The binder, an antibody Fv, covered a patch of Arabidopsis thaliana membrane-anchored ubiquitin-fold protein 2 made up of two strands, their neighbouring loops and one side of a helix. That surface mixed nonpolar side chains with threonines and scattered charges.

Target sequence: MAEVKDQLEIKFRLNDGSDIGPKLFPDATTVATLKETVVAQWPRDKENGPKTVKDVKLISAGRILENNKTVGDCRSPVGNFSGAVTTMHVIIQHQVTEKEKKKKKPKGDLKQNKCVCLCFGARC

Starting binder: VH: QVQLVQSGAEVKKPGASVKVSCKASGYTFTLYFIHWVRQAPGQGLEWMGYIYPDNGGTKYNEKFKGKATMTSDTSASTAYMELSSLRSDDTAVYYCARGDIILGFALDYWGQGTTVTVSS VL: DIVMTQSPSTLSASVGDRVTITCKASQSIKNYLAWYQQKPGKAPKLLISDASSLASGVPSRFSGSGSGTEFTLTISSLQPDDFATYFCQQSYSFPFTFGQGTKLEIK

Co-folded model of the target and the binder:
């Protein structure tokens, strides 16, 4: 049977080897909504969970998935027939908040700004 | 408090069209699917399709393709379903319901229903 | 389309009884099954998602079990508020489909 099912079963593999899901997602579902699922379903007994979609990166087939792509865009032809579950790897990268930026500015900012300014020395 | 409020009852003649609205509140409208379900008098539930307000994506039950058109207005947090070329067997209660991906697309909040009556 | 068949179509029981409603899918739907309660003149209300997960605010006397093709909804001690019509619904394959309903009547 070669028909596309219009849904993809996805599990989200965390860095400790545990999974969120699997869950079925219609092809129209955006990657941003997949990341919302990870945020909402983050195990309560695990620390350093994502606060927002911005904290989450999803990796599928060696690619970082872009927020505006859909599940249909991420579909692998090989996995469509056997009811195979697609694994997406989760990377959590917490965003630097305005309060955290202000904390880092006062007394050490010039050194940290020099690290940024050292990048400026590359003369792009 | 999630809430879906539908437009009021409609009485139509055969051949007319009707547009049912479903105004959402209490949650981020673009993050959830809106499904439409009909229930003919004294009968069970029938899934008609969904709209995904984030990108306007739709999926129709094949039975209702050409009959139903699902749209949304994200600025108004409102989903719409238009039924065309009404016949007497289109007489039913039409529900909108929120599909929560986290709950396996279980329909966790429902509108109150809109009765559409088609009679000569 | 996946056909969902509920049994029984009508069930009569007394307050305090344990009741079980079954739902059979025409093919495997894994655990992608929800249960709804509907009272006359009202919209359906979600009871159970993913075959066995109790929805928020639903009394613990409701439970769901099963996977694959056979599923059950159990009410462990029937209350007067529980007489209604119950529907199962699969979300494994489009179109999503409902069972025909089970009317639970109090004796």

All structures and binding outcomes here were estimated by computation, and none was measured. Residues are numbered sequentially along each chain, with binder residues marked VH or VL. Each mutant was built on the best design so far, called the reference, which changed only where noted.

## VL p.Phe94Leu

Engineered into the starting design, VL p.Phe94Leu was predicted to loosen binding. In CDR-L3, the phenylalanine had rested against target Asp6, Gln7 and Pro26, whereas leucine reached only Asp6. The smaller side chain probably could not span the same surface.

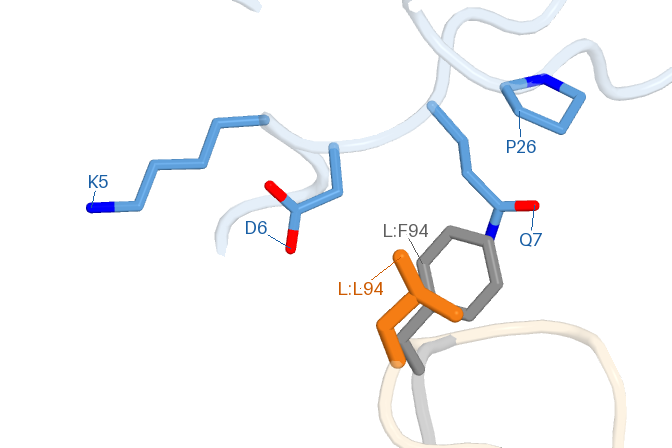
VL p.Phe94Leu beside target Asp6, Gln7 and Pro26, with the old side chain gray, the new one orange and target residues blue. Only one of the repeated predictions is pictured each time, with dashes for its possible hydrogen bonds; the discussion ignores those that don't recur across predictions.

## VL p.Tyr32Glu

Carrying VL p.Tyr32Glu, the binder was expected to attach far less firmly. This CDR-L1 tyrosine had hydrogen-bonded to target Glu9 and lain against Lys23 and Leu24. The mutant could not be placed reliably, so ring loss and repulsion from Glu9 were only plausible explanations.

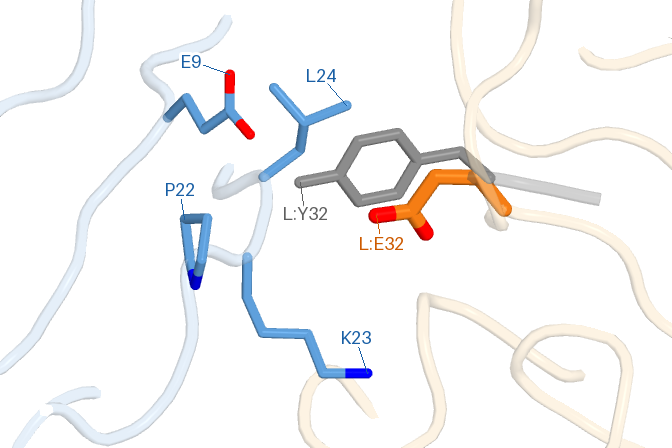
VL p.Tyr32Glu with target Glu9, Lys23 and Leu24.

## VH p.Tyr52Ser

As I read the prediction, VH p.Tyr52Ser was a loss for binding. From CDR-H2, tyrosine had covered the target loop from Ala28 to Thr30 and hydrogen-bonded to Thr30 and Thr33. Serine kept a hydroxyl but presumably lacked the reach, although its contacts remained uncertain.

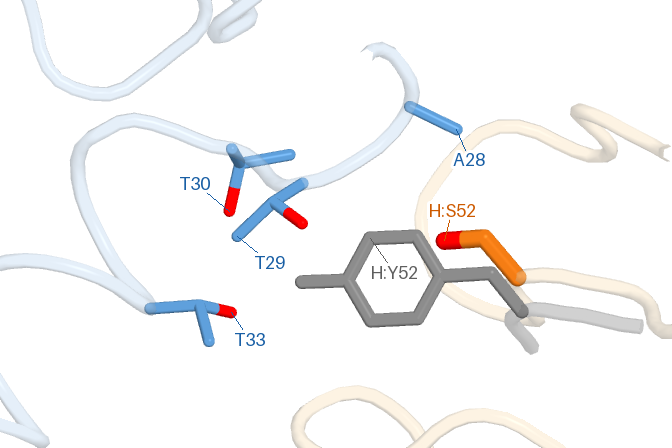
VH p.Tyr52Ser with target Ala28, Thr29, Thr30 and Thr33.

## VH p.Ile101Tyr and VL p.Tyr32Asn

Checked in silico, VH p.Ile101Tyr with VL p.Tyr32Asn looked like a major downgrade. One edit enlarged a CDR-H3 residue that had touched target Phe25, and the other removed the ring beside target Lys23 and Leu24. No trustworthy arrangement emerged, and their effects could not be separated.

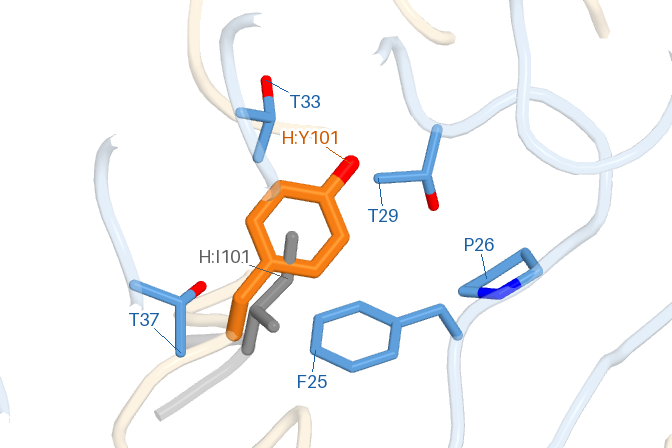
VH p.Ile101Tyr with target Phe25, Pro26 and nearby threonines.

## VL p.Tyr32Met

Against the reference, VL p.Tyr32Met was computed to be far worse. Methionine is hydrophobic but offers neither a flat ring nor a hydroxyl for target Glu9. The mutant's placement was unclear, but the result suggested that greasiness alone was not enough here.

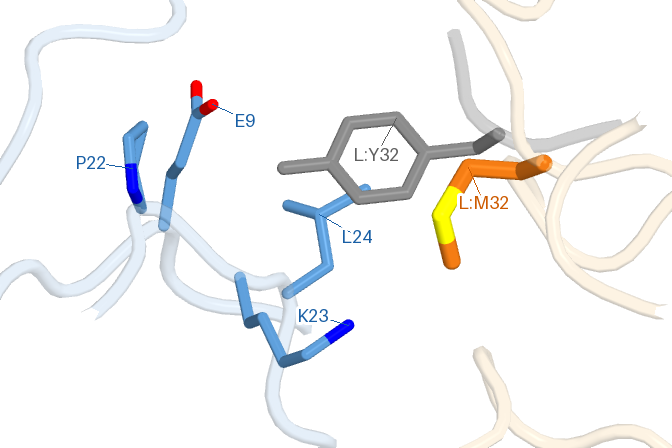
VL p.Tyr32Met with target Glu9, Lys23 and Leu24.

## VH p.Lys59Gly

Built into the reference, VH p.Lys59Gly weakened predicted binding. The CDR-H2 lysine had leaned on target Asp6 and formed a salt bridge with it. Losing that charge pair was a likely cause, though there was no dependable structure to confirm it.

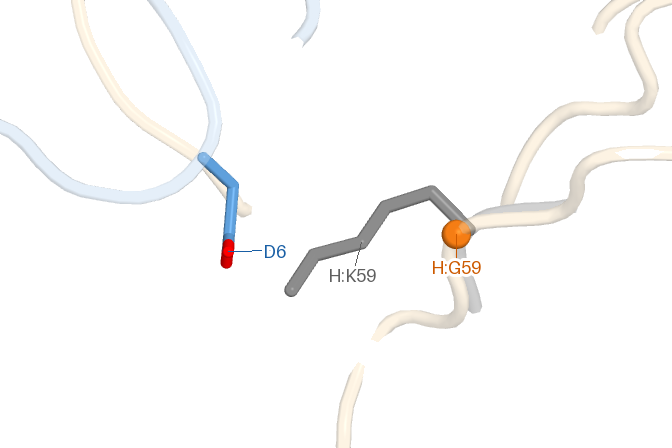
VH p.Lys59Gly with target Asp6.

## VH p.Asp54Glu and VL p.Tyr92Gln

With VH p.Asp54Glu and VL p.Tyr92Gln, the binder was expected to hold about as firmly. VH Glu54 lost aspartate's hydrogen bond to target Thr30. VL Gln92 gave up contact with target Leu24 but kept its backbone hydrogen bond to Gln7, which needs no particular side chain. A new backbone bond from VL Ser91 to target Gln7 may have offset the losses.

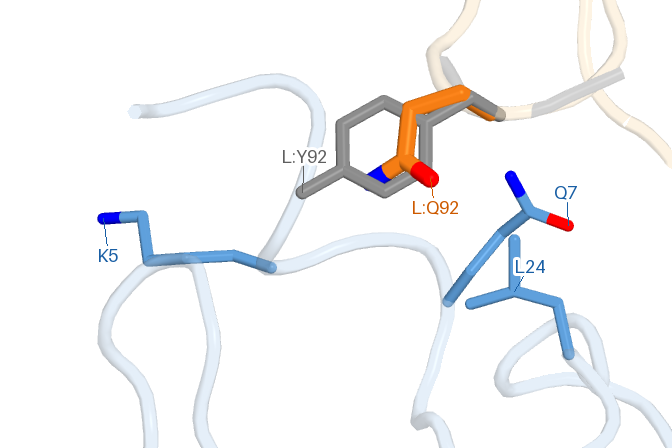
VL p.Tyr92Gln with target Lys5, Gln7 and Leu24.

## VH p.Ile102Thr

To my eye, VH p.Ile102Thr was a non-event for predicted binding. Both side chains met Gln41 on the target helix, and the CDR-H3 backbone still bonded to target Lys23. Threonine branches like isoleucine, which may explain why its polarity was tolerated.

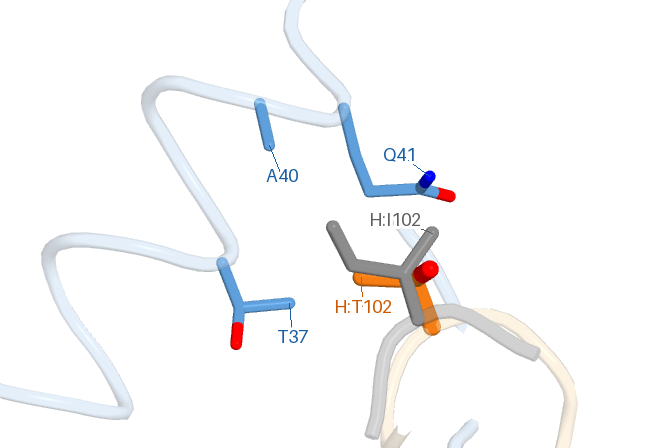
VH p.Ile102Thr with target Thr37, Ala40 and Gln41.

## VH p.Gly57Ala and VL p.Lys30Arg

In silico, VH p.Gly57Ala with VL p.Lys30Arg looked like a slight upgrade, and this mutant became the reference. Alanine, like glycine, only grazed target Ala28, while arginine kept the salt bridge to target Glu9. Nearby, VH Tyr52 gained a hydrogen bond to the backbone of target Thr30, and VH Asp54 settled against that threonine. CDR-H2 may have seated better, but neither edit could take sole credit.

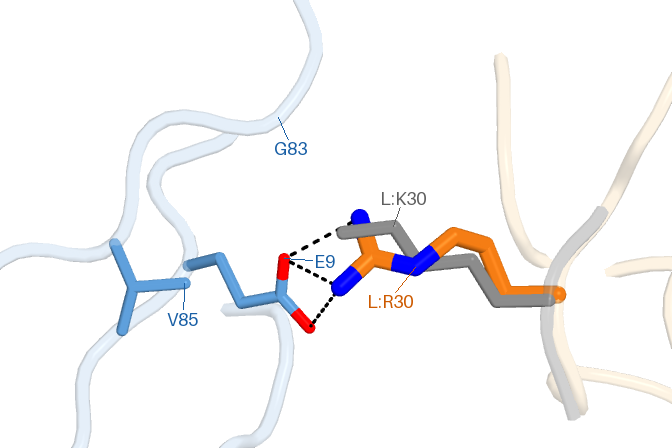
VL p.Lys30Arg with target Glu9, Gly83 and Val85.

## VH p.Asp54Ala

Compared with that reference, VH p.Asp54Ala was predicted to bind better and was carried forward. Aspartate had touched and hydrogen-bonded to target Thr30, which alanine hardly reached, so the contacts did not explain the gain. Perhaps stripping water from the charged group had cost more than its bond repaid.

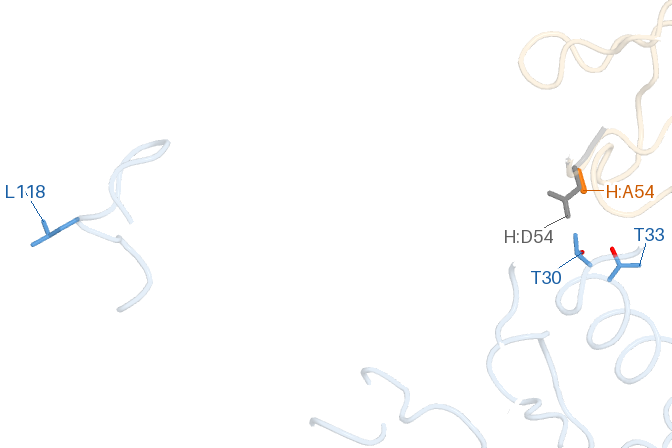
VH p.Asp54Ala with target Thr30, Thr33 and Leu118.

## VL p.Arg30Lys

Introduced into the updated reference, VL p.Arg30Lys roughly preserved modelled binding. Either positive side chain paired with target Glu9, suggesting that charge mattered more than shape at this CDR-L1 position. Arginine stayed in the reference.

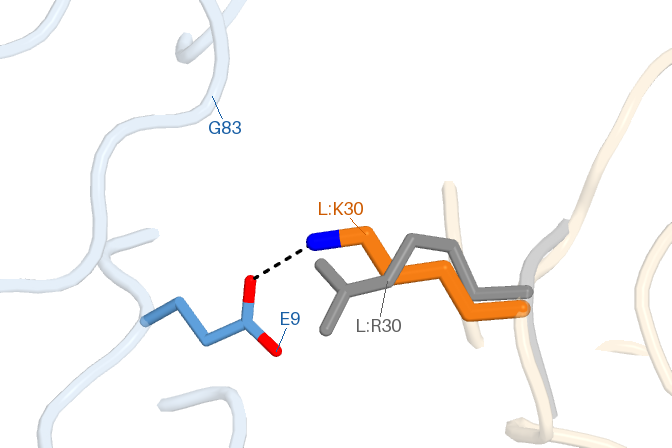
VL p.Arg30Lys with target Glu9 and Gly83.

## VH p.Ile101Val

Carrying VH p.Ile101Val, the binder was predicted to attach with much the same firmness. Valine sat against target Phe25 as isoleucine had, so the extra carbon seemed dispensable.

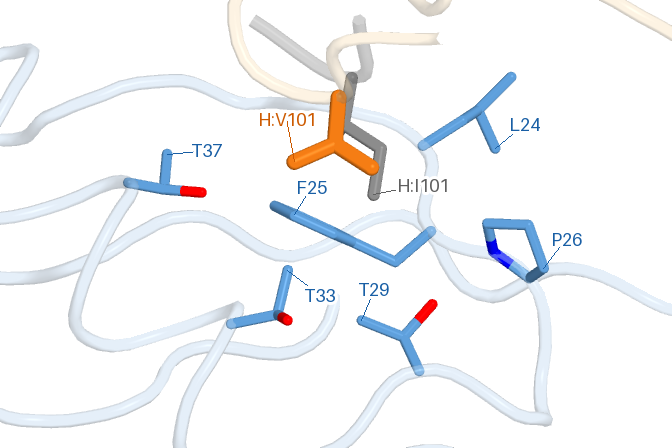
VH p.Ile101Val with target Leu24, Phe25, Pro26 and nearby threonines.

## VL p.Ser93Phe

As I saw it, VL p.Ser93Phe made little difference to computed binding. Serine had only brushed target Gln7, while phenylalanine reached Ala2 and Val4 near the target's N-terminus. Losses elsewhere, including the salt bridge from VL Asp50 to target Lys23, may have cancelled any benefit.

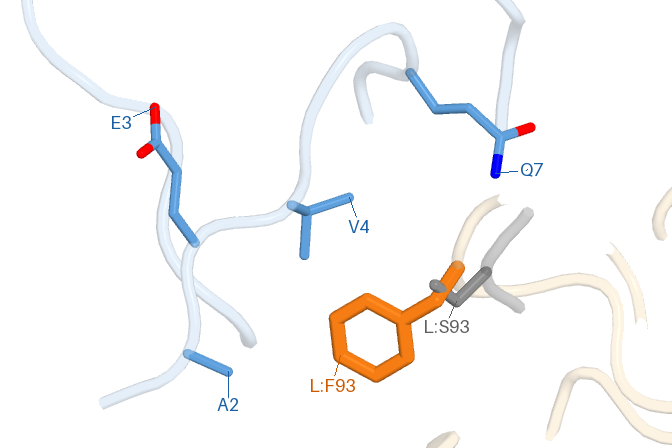
VL p.Ser93Phe with target Ala2, Glu3, Val4 and Gln7.

## VL p.Tyr32Glu in a new background

Rechecked in silico on the current reference, VL p.Tyr32Glu looked like a severe downgrade. This time the contacts could be read: glutamate still touched target Leu24 but lost tyrosine's hydrogen bond to that residue's backbone. Mere contact apparently could not replace a hydroxyl-bearing ring.

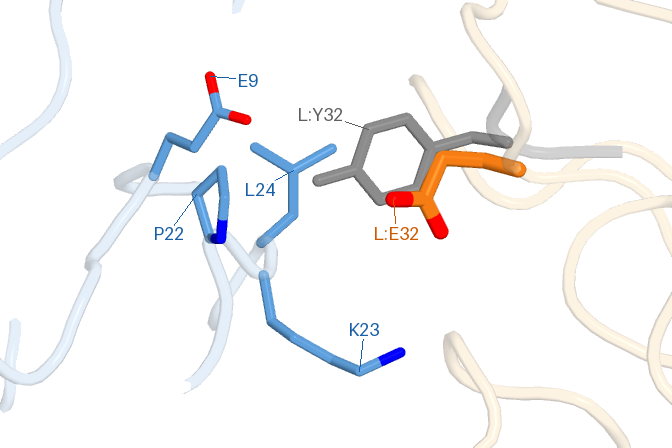
VL p.Tyr32Glu with target Glu9, Pro22, Lys23 and Leu24.

## VH p.Phe105Met

Set against the reference, VH p.Phe105Met came out better in predicted binding and was kept. Methionine took over the ring's contact with target Pro26, and VH Ile101 now reached that proline too. A flexible side chain may have let CDR-H3 fit more closely, although some VL contacts with target Leu24 were lost.

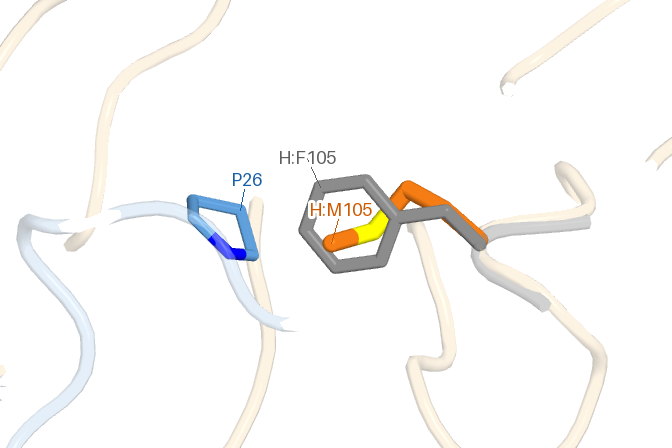
VH p.Phe105Met with target Pro26.

## VH p.Tyr52Phe and VH p.Gly104Ser

Engineered together into the new reference, VH p.Tyr52Phe and VH p.Gly104Ser loosened modelled binding. Phenylalanine stayed against target Ala28 and Thr29 but lost the hydrogen bonds to Thr30 and Thr33. Serine added a bond to target Lys23, where glycine had made no lasting contact. The missing tyrosine hydroxyl was the likelier cause, though it was not tested alone.

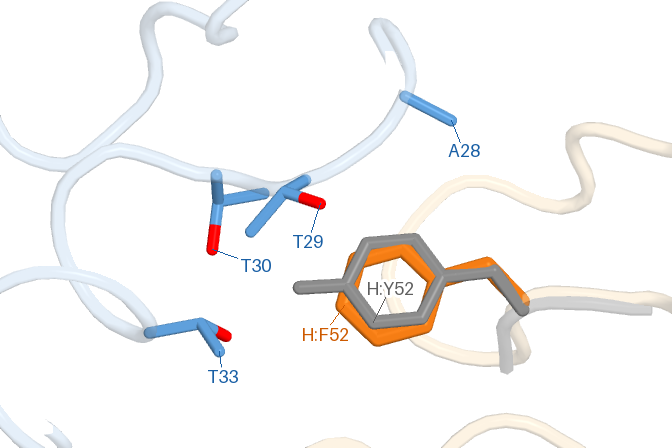
VH p.Tyr52Phe with target Ala28, Thr29, Thr30 and Thr33.

## VH p.Leu31Ile and VH p.Tyr52Thr

Bearing VH p.Leu31Ile and VH p.Tyr52Thr, the binder was expected to hold far less firmly. Isoleucine maintained the CDR-H1 contact with target Glu36, but threonine merely skimmed target Ala28 and made none of tyrosine's hydrogen bonds. That pointed to the lost tyrosine, without ruling out its partner edit.

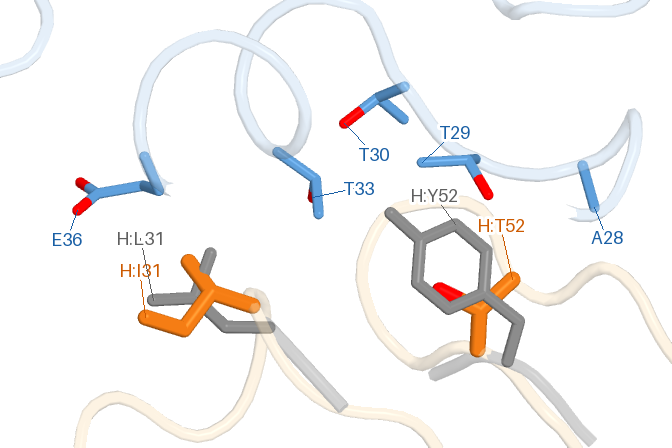
VH p.Tyr52Thr and VH p.Leu31Ile with target Ala28, Thr30, Thr33 and Glu36.

## What the predictions favored

The best design of the series combined VH p.Asp54Ala, p.Gly57Ala and p.Phe105Met with VL p.Lys30Arg, and its predicted binding was far better than the starting design's.

Final binder: VH: QVQLVQSGAEVKKPGASVKVSCKASGYTFTLYFIHWVRQAPGQGLEWMGYIYPANGATKYNEKFKGKATMTSDTSASTAYMELSSLRSDDTAVYYCARGDIILGMALDYWGQGTTVTVSS VL: DIVMTQSPSTLSASVGDRVTITCKASQSIRNYLAWYQQKPGKAPKLLISDASSLASGVPSRFSGSGSGTEFTLTISSLQPDDFATYFCQQSYSFPFTFGQGTKLEIK

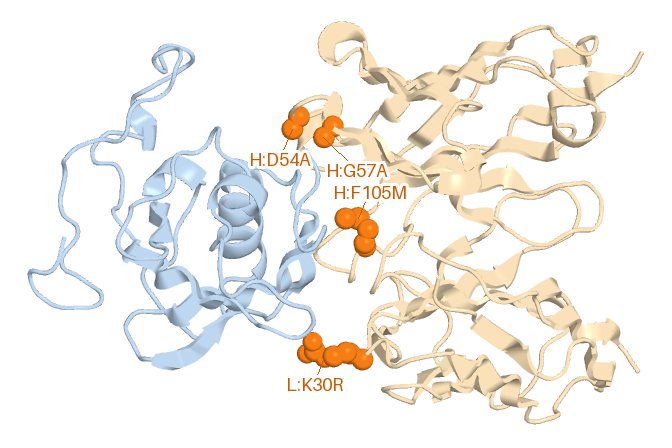
The final complex, with the target pale blue, the binder pale orange and side chains that differ from the start as orange spheres.

The predictions favored tyrosine at two anchors: VH 52, over the target loop around Thr30, and VL 32, beside target Glu9 and Leu24. Each combined packing with hydrogen bonding, and every mutant that replaced either fared worse.

Around target Pro26, they favored a hydrophobic cluster of VH Phe33, Tyr50, Ile101 and Met105 with VL Phe94. Methionine beat phenylalanine at VH 105, while phenylalanine beat leucine at VL 94. Positive side chains suited the target's acids, with VH Lys59 facing Asp6 and either lysine or arginine at VL 30 facing Glu9.

Small, neutral alanine was preferred to aspartate at VH 54, and VH 101 and 102 tolerated smaller branched residues. The changes to avoid, by these predictions, were replacing either anchor tyrosine, shrinking VL Phe94 and leaving target Asp6 without its lysine partner.